Nanobody substitutions against a bdelloid Costars domain

An isoleucine on a helix, flanked by proline and phenylalanine, marks this site on a Costars domain-containing protein from Bdelloidea. The binder is a nanobody. Every structure and binding effect here is calculated, not measured.

Target: MYKKPEKPKNHLAARLNKFQETINSTRASPTPEIVSIHDQQELPANIMNEIKHVFQLIKDNGQQGDYAVQLKFGELIPIFGDTQVAKLVEILSNARKHGYMNYSGNNLLEQDQDEDVYIKLIKTPY

Starting nanobody: QVQLQESGGGLEQAGDSLRLSCAASGLTVSKYVIGWFRQAPGKEREFVAYITPGGGRTYYTNSVKGRFTISRDNAKNTVYLQMNSLKPEDTAVYYCARILGIGYPREDVEAGYWGQGTQVTVSS

Predicted complex (target, then binder):
Amino acid sequence: MYKKPEKPKNHLAARLNKFQETINSTRASPTPEIVSIHDQQELPANIMNEIKHVFQLIKDNGQQGDYAVQLKFGELIPIFGDTQVAKLVEILSNARKHGYMNYSGNNLLEQDQDEDVYIKLIKTPY
Amino acid sequence: QVQLQESGGGLEQAGDSLRLSCAASGLTVSKYVIGWFRQAPGKEREFVAYITPGGGRTYYTNSVKGRFTISRDNAKNTVYLQMNSLKPEDTAVYYCARILGIGYPREDVEAGYWGQGTQVTVSS
């Protein structure tokens, strides 16, 4: 069950943290984790504002799922702006990468194929 | 050629109800976000309500929540605004439009394909 923003619980974030700890303890060379750490620690303000925008759209127009508020990608497109689908896909990709949202399947969603994919709110972007 | 045509405005008394219609041609109302806006004398045009495609999620500005209902009839390609418990402050020209994108905050909407407007006047 998705918890309200003031008290978020995020199973994905907990699993990622354990994974990151394991990688750090066993590595001897440069790793993708350095990139992941930078992505999780601080995002440029413009990217964070984009994630906040889409997060609020899903929060306002979605429905409660088992663990999170969710909205279908196909329903989000006309709400965000149907002339800006490439930008929406980029924002969703960044939101998933940084743990703010999640969705199944390919990282870059496609309008004609992924309309039924649910975008789930995971962590409130502050 | 996209056209939205508002109708149903009129003179009402406070407490009365009125239903506005937005008939569309050149676009399918069920595929887009359609909204109602209003402009009172001496004020800027303000967002009132929108309805989304698919399941028809709705959102209302605070001053009309619980009194106004936006709805859609796909067979008639028409969007409605049912206005109940009218107040003198609801006096305005009402416009429908296609919402081209919903901003942040969500009251900050970009809209186009405006209709001509329909006057609603509510006396005390």
């Amino acid at each position: 069950m998705y918890k309200k923003p003031e008290k978020p619980k995020n199973h994905l974030a907990a699993r990622l943290n354990k994974f990151q700890e394991t990688i750090n303890s066993t590595r001897a060379s440069p790793t993708p984790e350095i990139v992941s750490i930078h992505d999780q620690q601080e995002l440029p303000a413009n990217i964070m504002n984009e994630i906040k925008h889409v997060f609020q759209l899903i929060k306002d127009n979605g429905q409660q799922g088992d663990y999170a508020v969710q909205l279908k990608f196909g329903e989000l497109i006309p709400i965000f702006g149907d002339t800006q689908v490439a930008k929406l896909v980029e924002i969703l990709s960044n939101a998933r990468k940084h743990g703010y949202m999640n969705y199944s399947g390919n990282n870059l969603l496609e309008q004609d194929q992924d309309e039924d994919v649910y975008i789930k709110l995971i962590k409130t972007p502050y | 050629q996209v056209q939205l045509q508002e109708s149903g405005g009129g003179l009402e008394q406070a407490g009365d109800s009125l239903r506005l219609s937005c008939a569309a041609s050149g676009l399918t109302v069920s595929k887009y976000v359609i909204g109602w806006f209003r402009q009172a004398p001496g004020k800027e045009r303000e967002f009132v309500a929108y309805i989304t495609p698919g399941g028809g999620r709705t959102y209302y500005t605070n001053s009309v929540k619980g009194r106004f209902t936006i709805s859609r009839d796909n067979a008639k390609n028409t969007v409605y605004l049912q206005m109940n418990s009218l107040k003198p402050e609801d006096t305005a020209v009402y416009y429908c439009a296609r919402i081209l994108g919903i901003g942040y905050p969500r009251e900050d909407v970009e809209a186009g394909y405006w209709g001509q407007g329909t006057q609603v006047t509510v006396s005390s």

Numbering runs sequentially along each chain, without an antibody scheme. Initially, the binder's Val33, Thr52, Pro53 and Ile102 gather around the target's Pro78 and Ile79. Substitutions are always in the binder, and each mutant is built on and compared with the reference, the best design so far.

1. Is the predicted effect of Tyr50 to Asp, Gly101 to Val and Arg106 to Ile on affinity positive, negative or null? Strongly negative, with no reliable docking. In the reference, Tyr50 hydrogen-bonds to target Asn61, Gly101 grazes target Ile79 to Gly81, and Arg106 forms a salt bridge with target Asp60. Isoleucine cannot supply that charge, but blame cannot be apportioned.

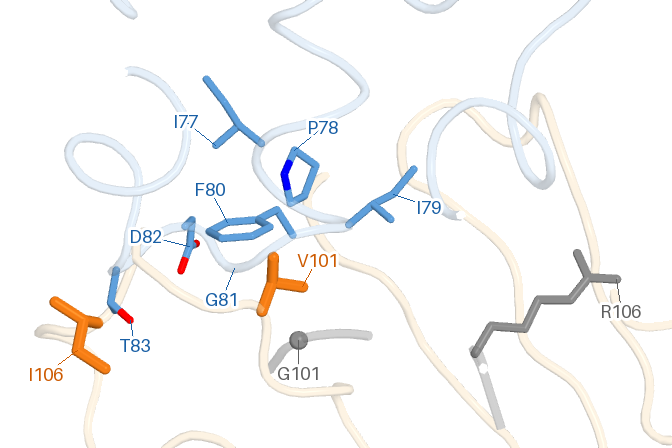
Gly101 to Val and Arg106 to Ile overlaid on the reference pose near target Ile79 and Phe80, with old side chains gray, new ones orange and target residues blue. The close-ups each come from a single predicted structure, whose polar contacts are dashed; the text goes by what most predictions agree on, which may be fewer bonds.

2. Arg57 to Asn, Ile102 to Tyr and Arg106 to His: good or bad for binding? Very bad, by prediction, and the model finds no convincing placement. Arg57 normally contacts target Asn61 and Gly62, while Ile102 rests against target Leu57 and Ile79. Altering both, along with the salt bridge, may disturb too much.

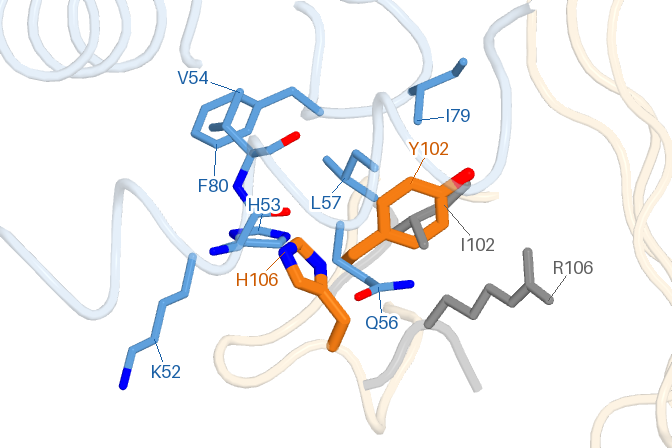
Ile102 to Tyr and Arg106 to His overlaid on the reference pose near target Leu57 and Ile79.

3. How does binding shift, if at all, with Gly55 to Ile, Arg98 to Lys and Asp108 to Gln? Predicted binding rises sharply. The nanobody repositions, and Ile55 in CDR2 meets target Gln63 where glycine had no stable contact. Lys98 keeps the salt bridge to target Asp82, position 108 still has no steady partner, and binder Pro53 gains target Ile79. Added packing may help, though no substitution is isolated. All three enter the reference.

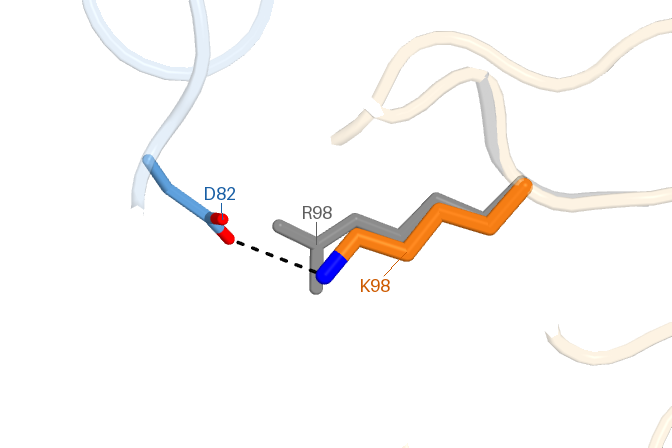
Arg98 to Lys beside target Asp82, with the old binder overlaid on the new pose.

4. Is Gly101 to Arg beneficial, detrimental or neutral? Detrimental to predicted binding. Where glycine in CDR3 only skims the surface, arginine hydrogen-bonds to target His53 and leans on target Phe80. These gains do not explain the decline.

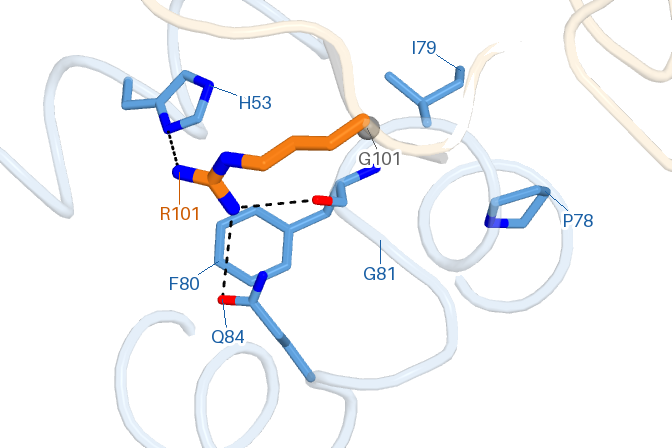
Gly101 to Arg near target His53 and Phe80.

5. True or false: Gly101 to Asn loosens binding? True, and greatly, in the model. Asparagine only brushes the target. Binder Tyr50, Thr52 and Arg106 gain contacts around target Asp60 and Asn61, but binder Ile102 and Tyr104 lose target His53, and binder Pro53 loses target Ile79. Since arginine also fares worse, the loop may need glycine's small size or flexibility.

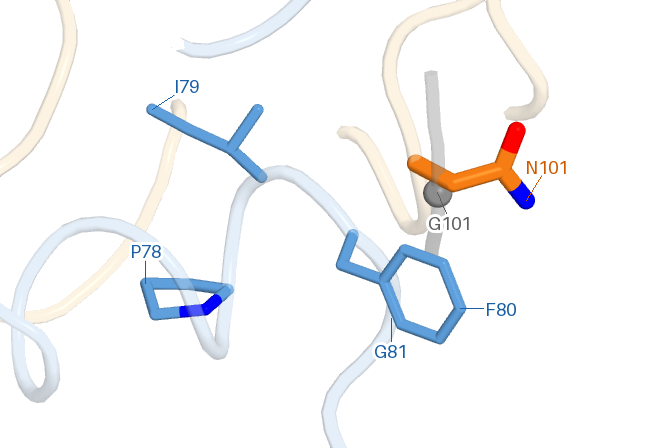
Gly101 to Asn beside target Pro78, Ile79, Phe80 and Gly81.

6. Which way does Ile102 to Gln move affinity, if at all? Steeply down, by prediction, leaving no dependable pose. Ile102 in CDR3 lies against target Leu57 and Ile79, and its backbone hydrogen-bonds to target His53 and Ile79. A polar amide probably suits this hydrophobic patch poorly.

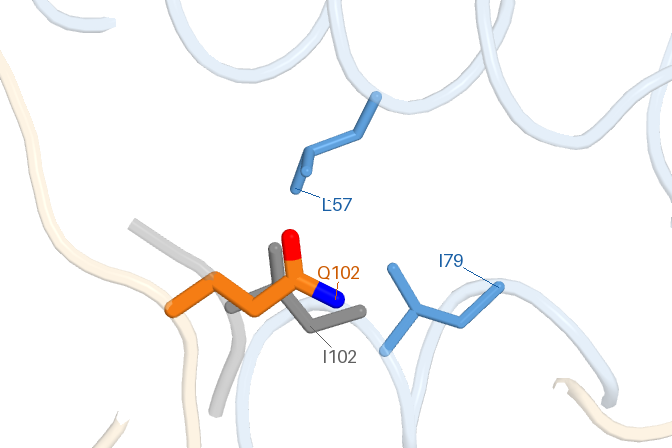
Ile102 to Gln overlaid on the reference pose beside target Leu57 and Ile79.

7. Are Arg57 to Tyr, Gly101 to Gln and Tyr104 to Lys a good or bad idea? Bad: expected binding collapses, and docking is uncertain. The mutant replaces the arginine at target Asn61, the sensitive glycine, and the ring lying on target His53 and Gln56. Any could contribute.

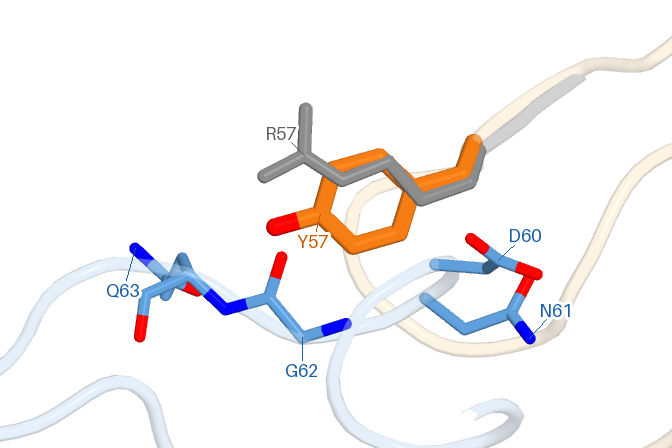
Arg57 to Tyr overlaid on the reference pose near target Asn61 and Gly62.

8. Does binding shift with Tyr50 to His? It shifts downward in the calculation. Tyr50 in CDR2 only just reaches target Asn61 in this reference, and the shorter histidine holds no lasting contact, although binder Tyr104 gains target Lys52. Tyrosine's reach may matter, but so faint a contact explains little.

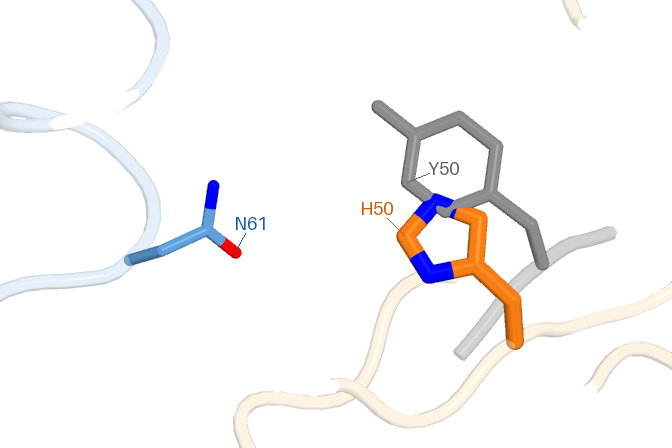
Tyr50 to His near target Asn61.

9. Does Arg57 to Gly help, harm or leave binding alone? It is predicted to harm it severely. Arginine in CDR2 lies along target Asn61 and hydrogen-bonds to the backbone of target Gly62. Glycine does neither, and binder Ile55 also loses target Gln63, suggesting that the long side chain steadies this edge of the interface.

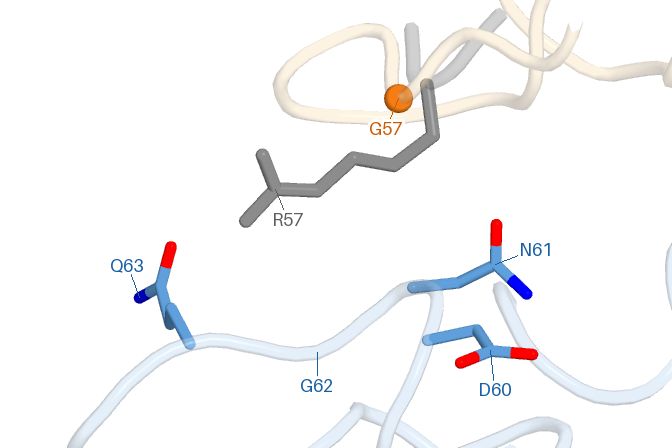
Arg57 to Gly near target Asn61, Gly62 and Gln63.

10. True or false: Tyr104 to Lys binds less tightly than the reference? True, by a wide computed margin. The tyrosine in CDR3 covers target His53 and Gln56, whereas lysine merely grazes His53 and the pose moves. A flexible, charged chain seems a poor match for this helix face.

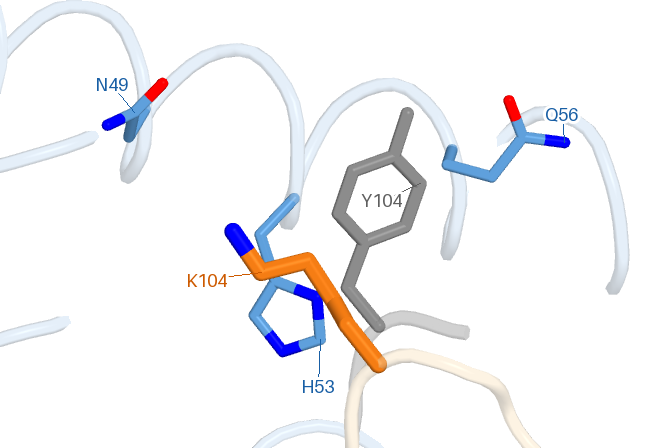
Tyr104 to Lys near target His53 and Gln56.

11. Is the effect of Tyr32 to Trp, Val33 to Ile and Ile102 to Thr positive, negative or null? Strongly negative for predicted affinity, with no trustworthy pose. In CDR1, Tyr32 skims target Pro78 and Asp82, and Val33 contacts target Ile79. Threonine, like glutamine, makes position 102 more polar, but the enlarged CDR1 residues could also interfere.

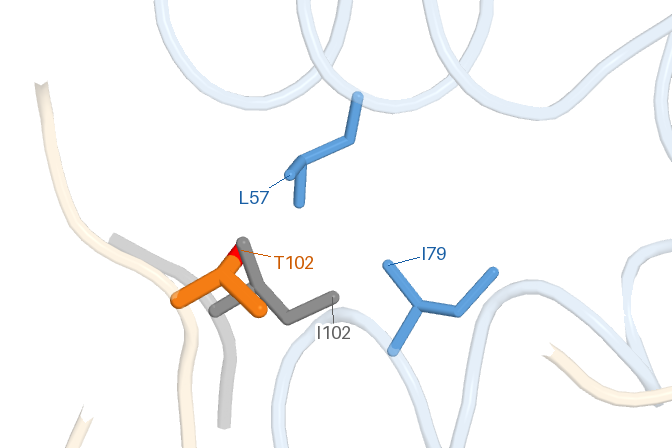
Ile102 to Thr overlaid on the reference pose beside target Leu57 and Ile79.

12. Ile55 to Leu, Tyr104 to Arg and Glu107 to Ile: good or bad for binding? Very bad in the model, which cannot settle on a placement. Ile55 normally touches target Gln63, while Glu107 has no regular partner. Another positive charge at 104 echoes the lysine result, without proving the cause.

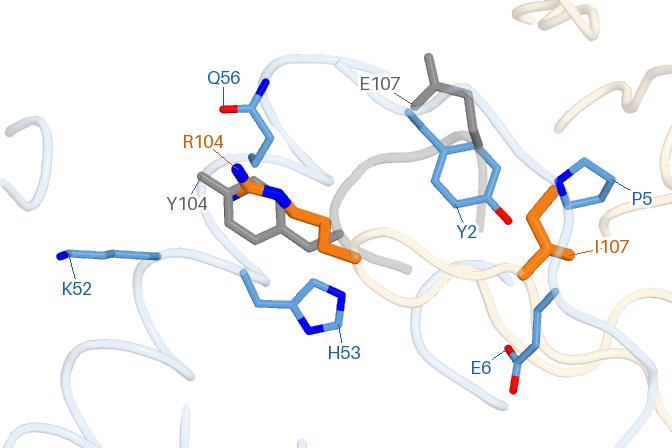
Tyr104 to Arg and Glu107 to Ile, shown with target residues including Tyr2, His53 and Gln56.

13. How does binding respond to Pro53 to Thr? Predicted binding falls steeply, and no credible pose emerges. The proline sits against target Pro78 and Ile79. Its rigid, nonpolar ring probably both shapes CDR2 and fits that surface better than threonine.

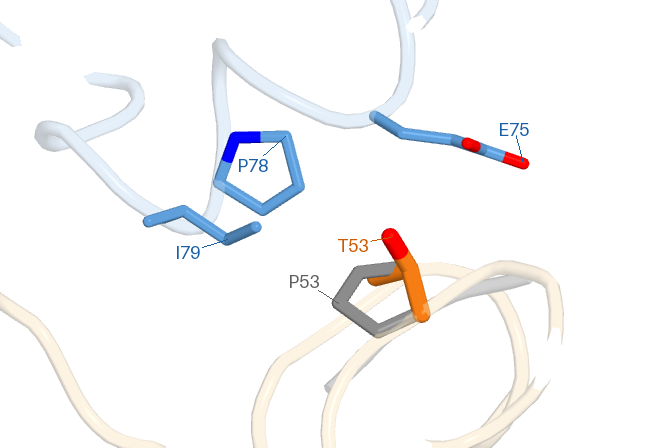
Pro53 to Thr overlaid on the reference pose near target Glu75, Pro78 and Ile79.

14. Are Gly54 to Arg, Arg106 to Lys and Val109 to Arg together beneficial, detrimental or neutral? Highly detrimental, as computed. Arg54 turns a faint touch on target Glu75 into a salt bridge and hydrogen-bonds to target Asn61 and Gln63. Arg109 reaches target Tyr2, where valine had no partner. However, the pose moves, Lys106 abandons target Asp60, and binder Val33, Thr52 and Pro53 lose packing on target Pro78 or Ile79. The new contacts apparently cannot offset those losses.

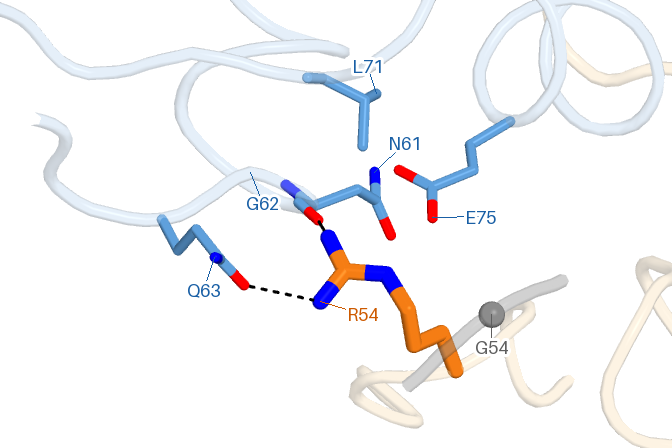
Gly54 to Arg near target Asn61, Gln63 and Glu75.

15. True or false: Tyr104 to Val weakens binding? False; predicted binding is tighter. Valine keeps target Gln56 and trades target His53 for Phe19 as the pose adjusts. Binder Val33 gains packing on target Pro78, while binder Tyr50 and the Ile55 backbone gain hydrogen bonds to target Asn61 and Glu75, respectively. Binder Ile102 releases target His53 and Leu57, and binder Pro53 releases target Ile79. A compact nonpolar group seems to fit better than a ring or a long charged chain. Val104 is kept.

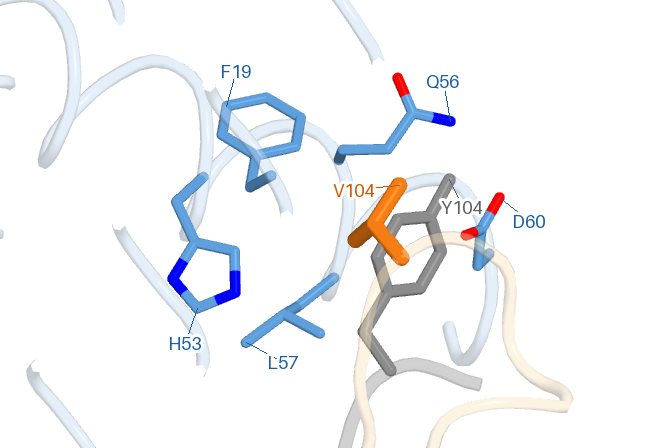
Tyr104 to Val near target Phe19, His53 and Gln56.

The best design combines Gly55 to Ile, Arg98 to Lys, Tyr104 to Val and Asp108 to Gln. Its interface is confidently modelled, and its predicted binding far exceeds that of the start.

Final nanobody: QVQLQESGGGLEQAGDSLRLSCAASGLTVSKYVIGWFRQAPGKEREFVAYITPGIGRTYYTNSVKGRFTISRDNAKNTVYLQMNSLKPEDTAVYYCAKILGIGVPREQVEAGYWGQGTQVTVSS

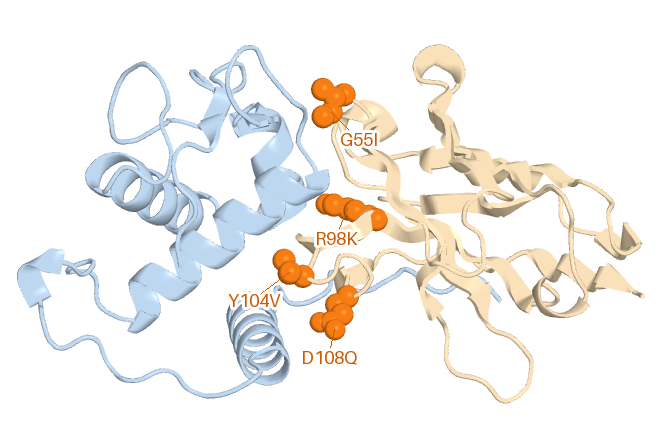
The final complex, with the target pale blue, the binder pale orange and the changed side chains as orange spheres.

The predictions favor nonpolar cover for target Pro78 and Ile79, especially from binder Pro53 and Ile102, supported by Val33 and Thr52. They favor glycine at binder position 101 and a small hydrophobic residue at 104, facing target Phe19 and Gln56. Around target Asn61 and Gly62, they prefer the long reach of binder Tyr50 and Arg57.

Binder Ile55 at target Gln63, Lys98 at target Asp82 and Arg106 at target Asp60 belong to the favored design, though none is tested alone. The same holds for binder Gln108 against target Lys18, and for the salt bridge from binder Glu110 to target Arg15.

The predictions disfavor polar replacements at binder positions 53 and 102, added bulk at 101, positive charge at 104, shortening at 50 or 57, and new polar contacts that come at the expense of packing on target Pro78 and Ile79.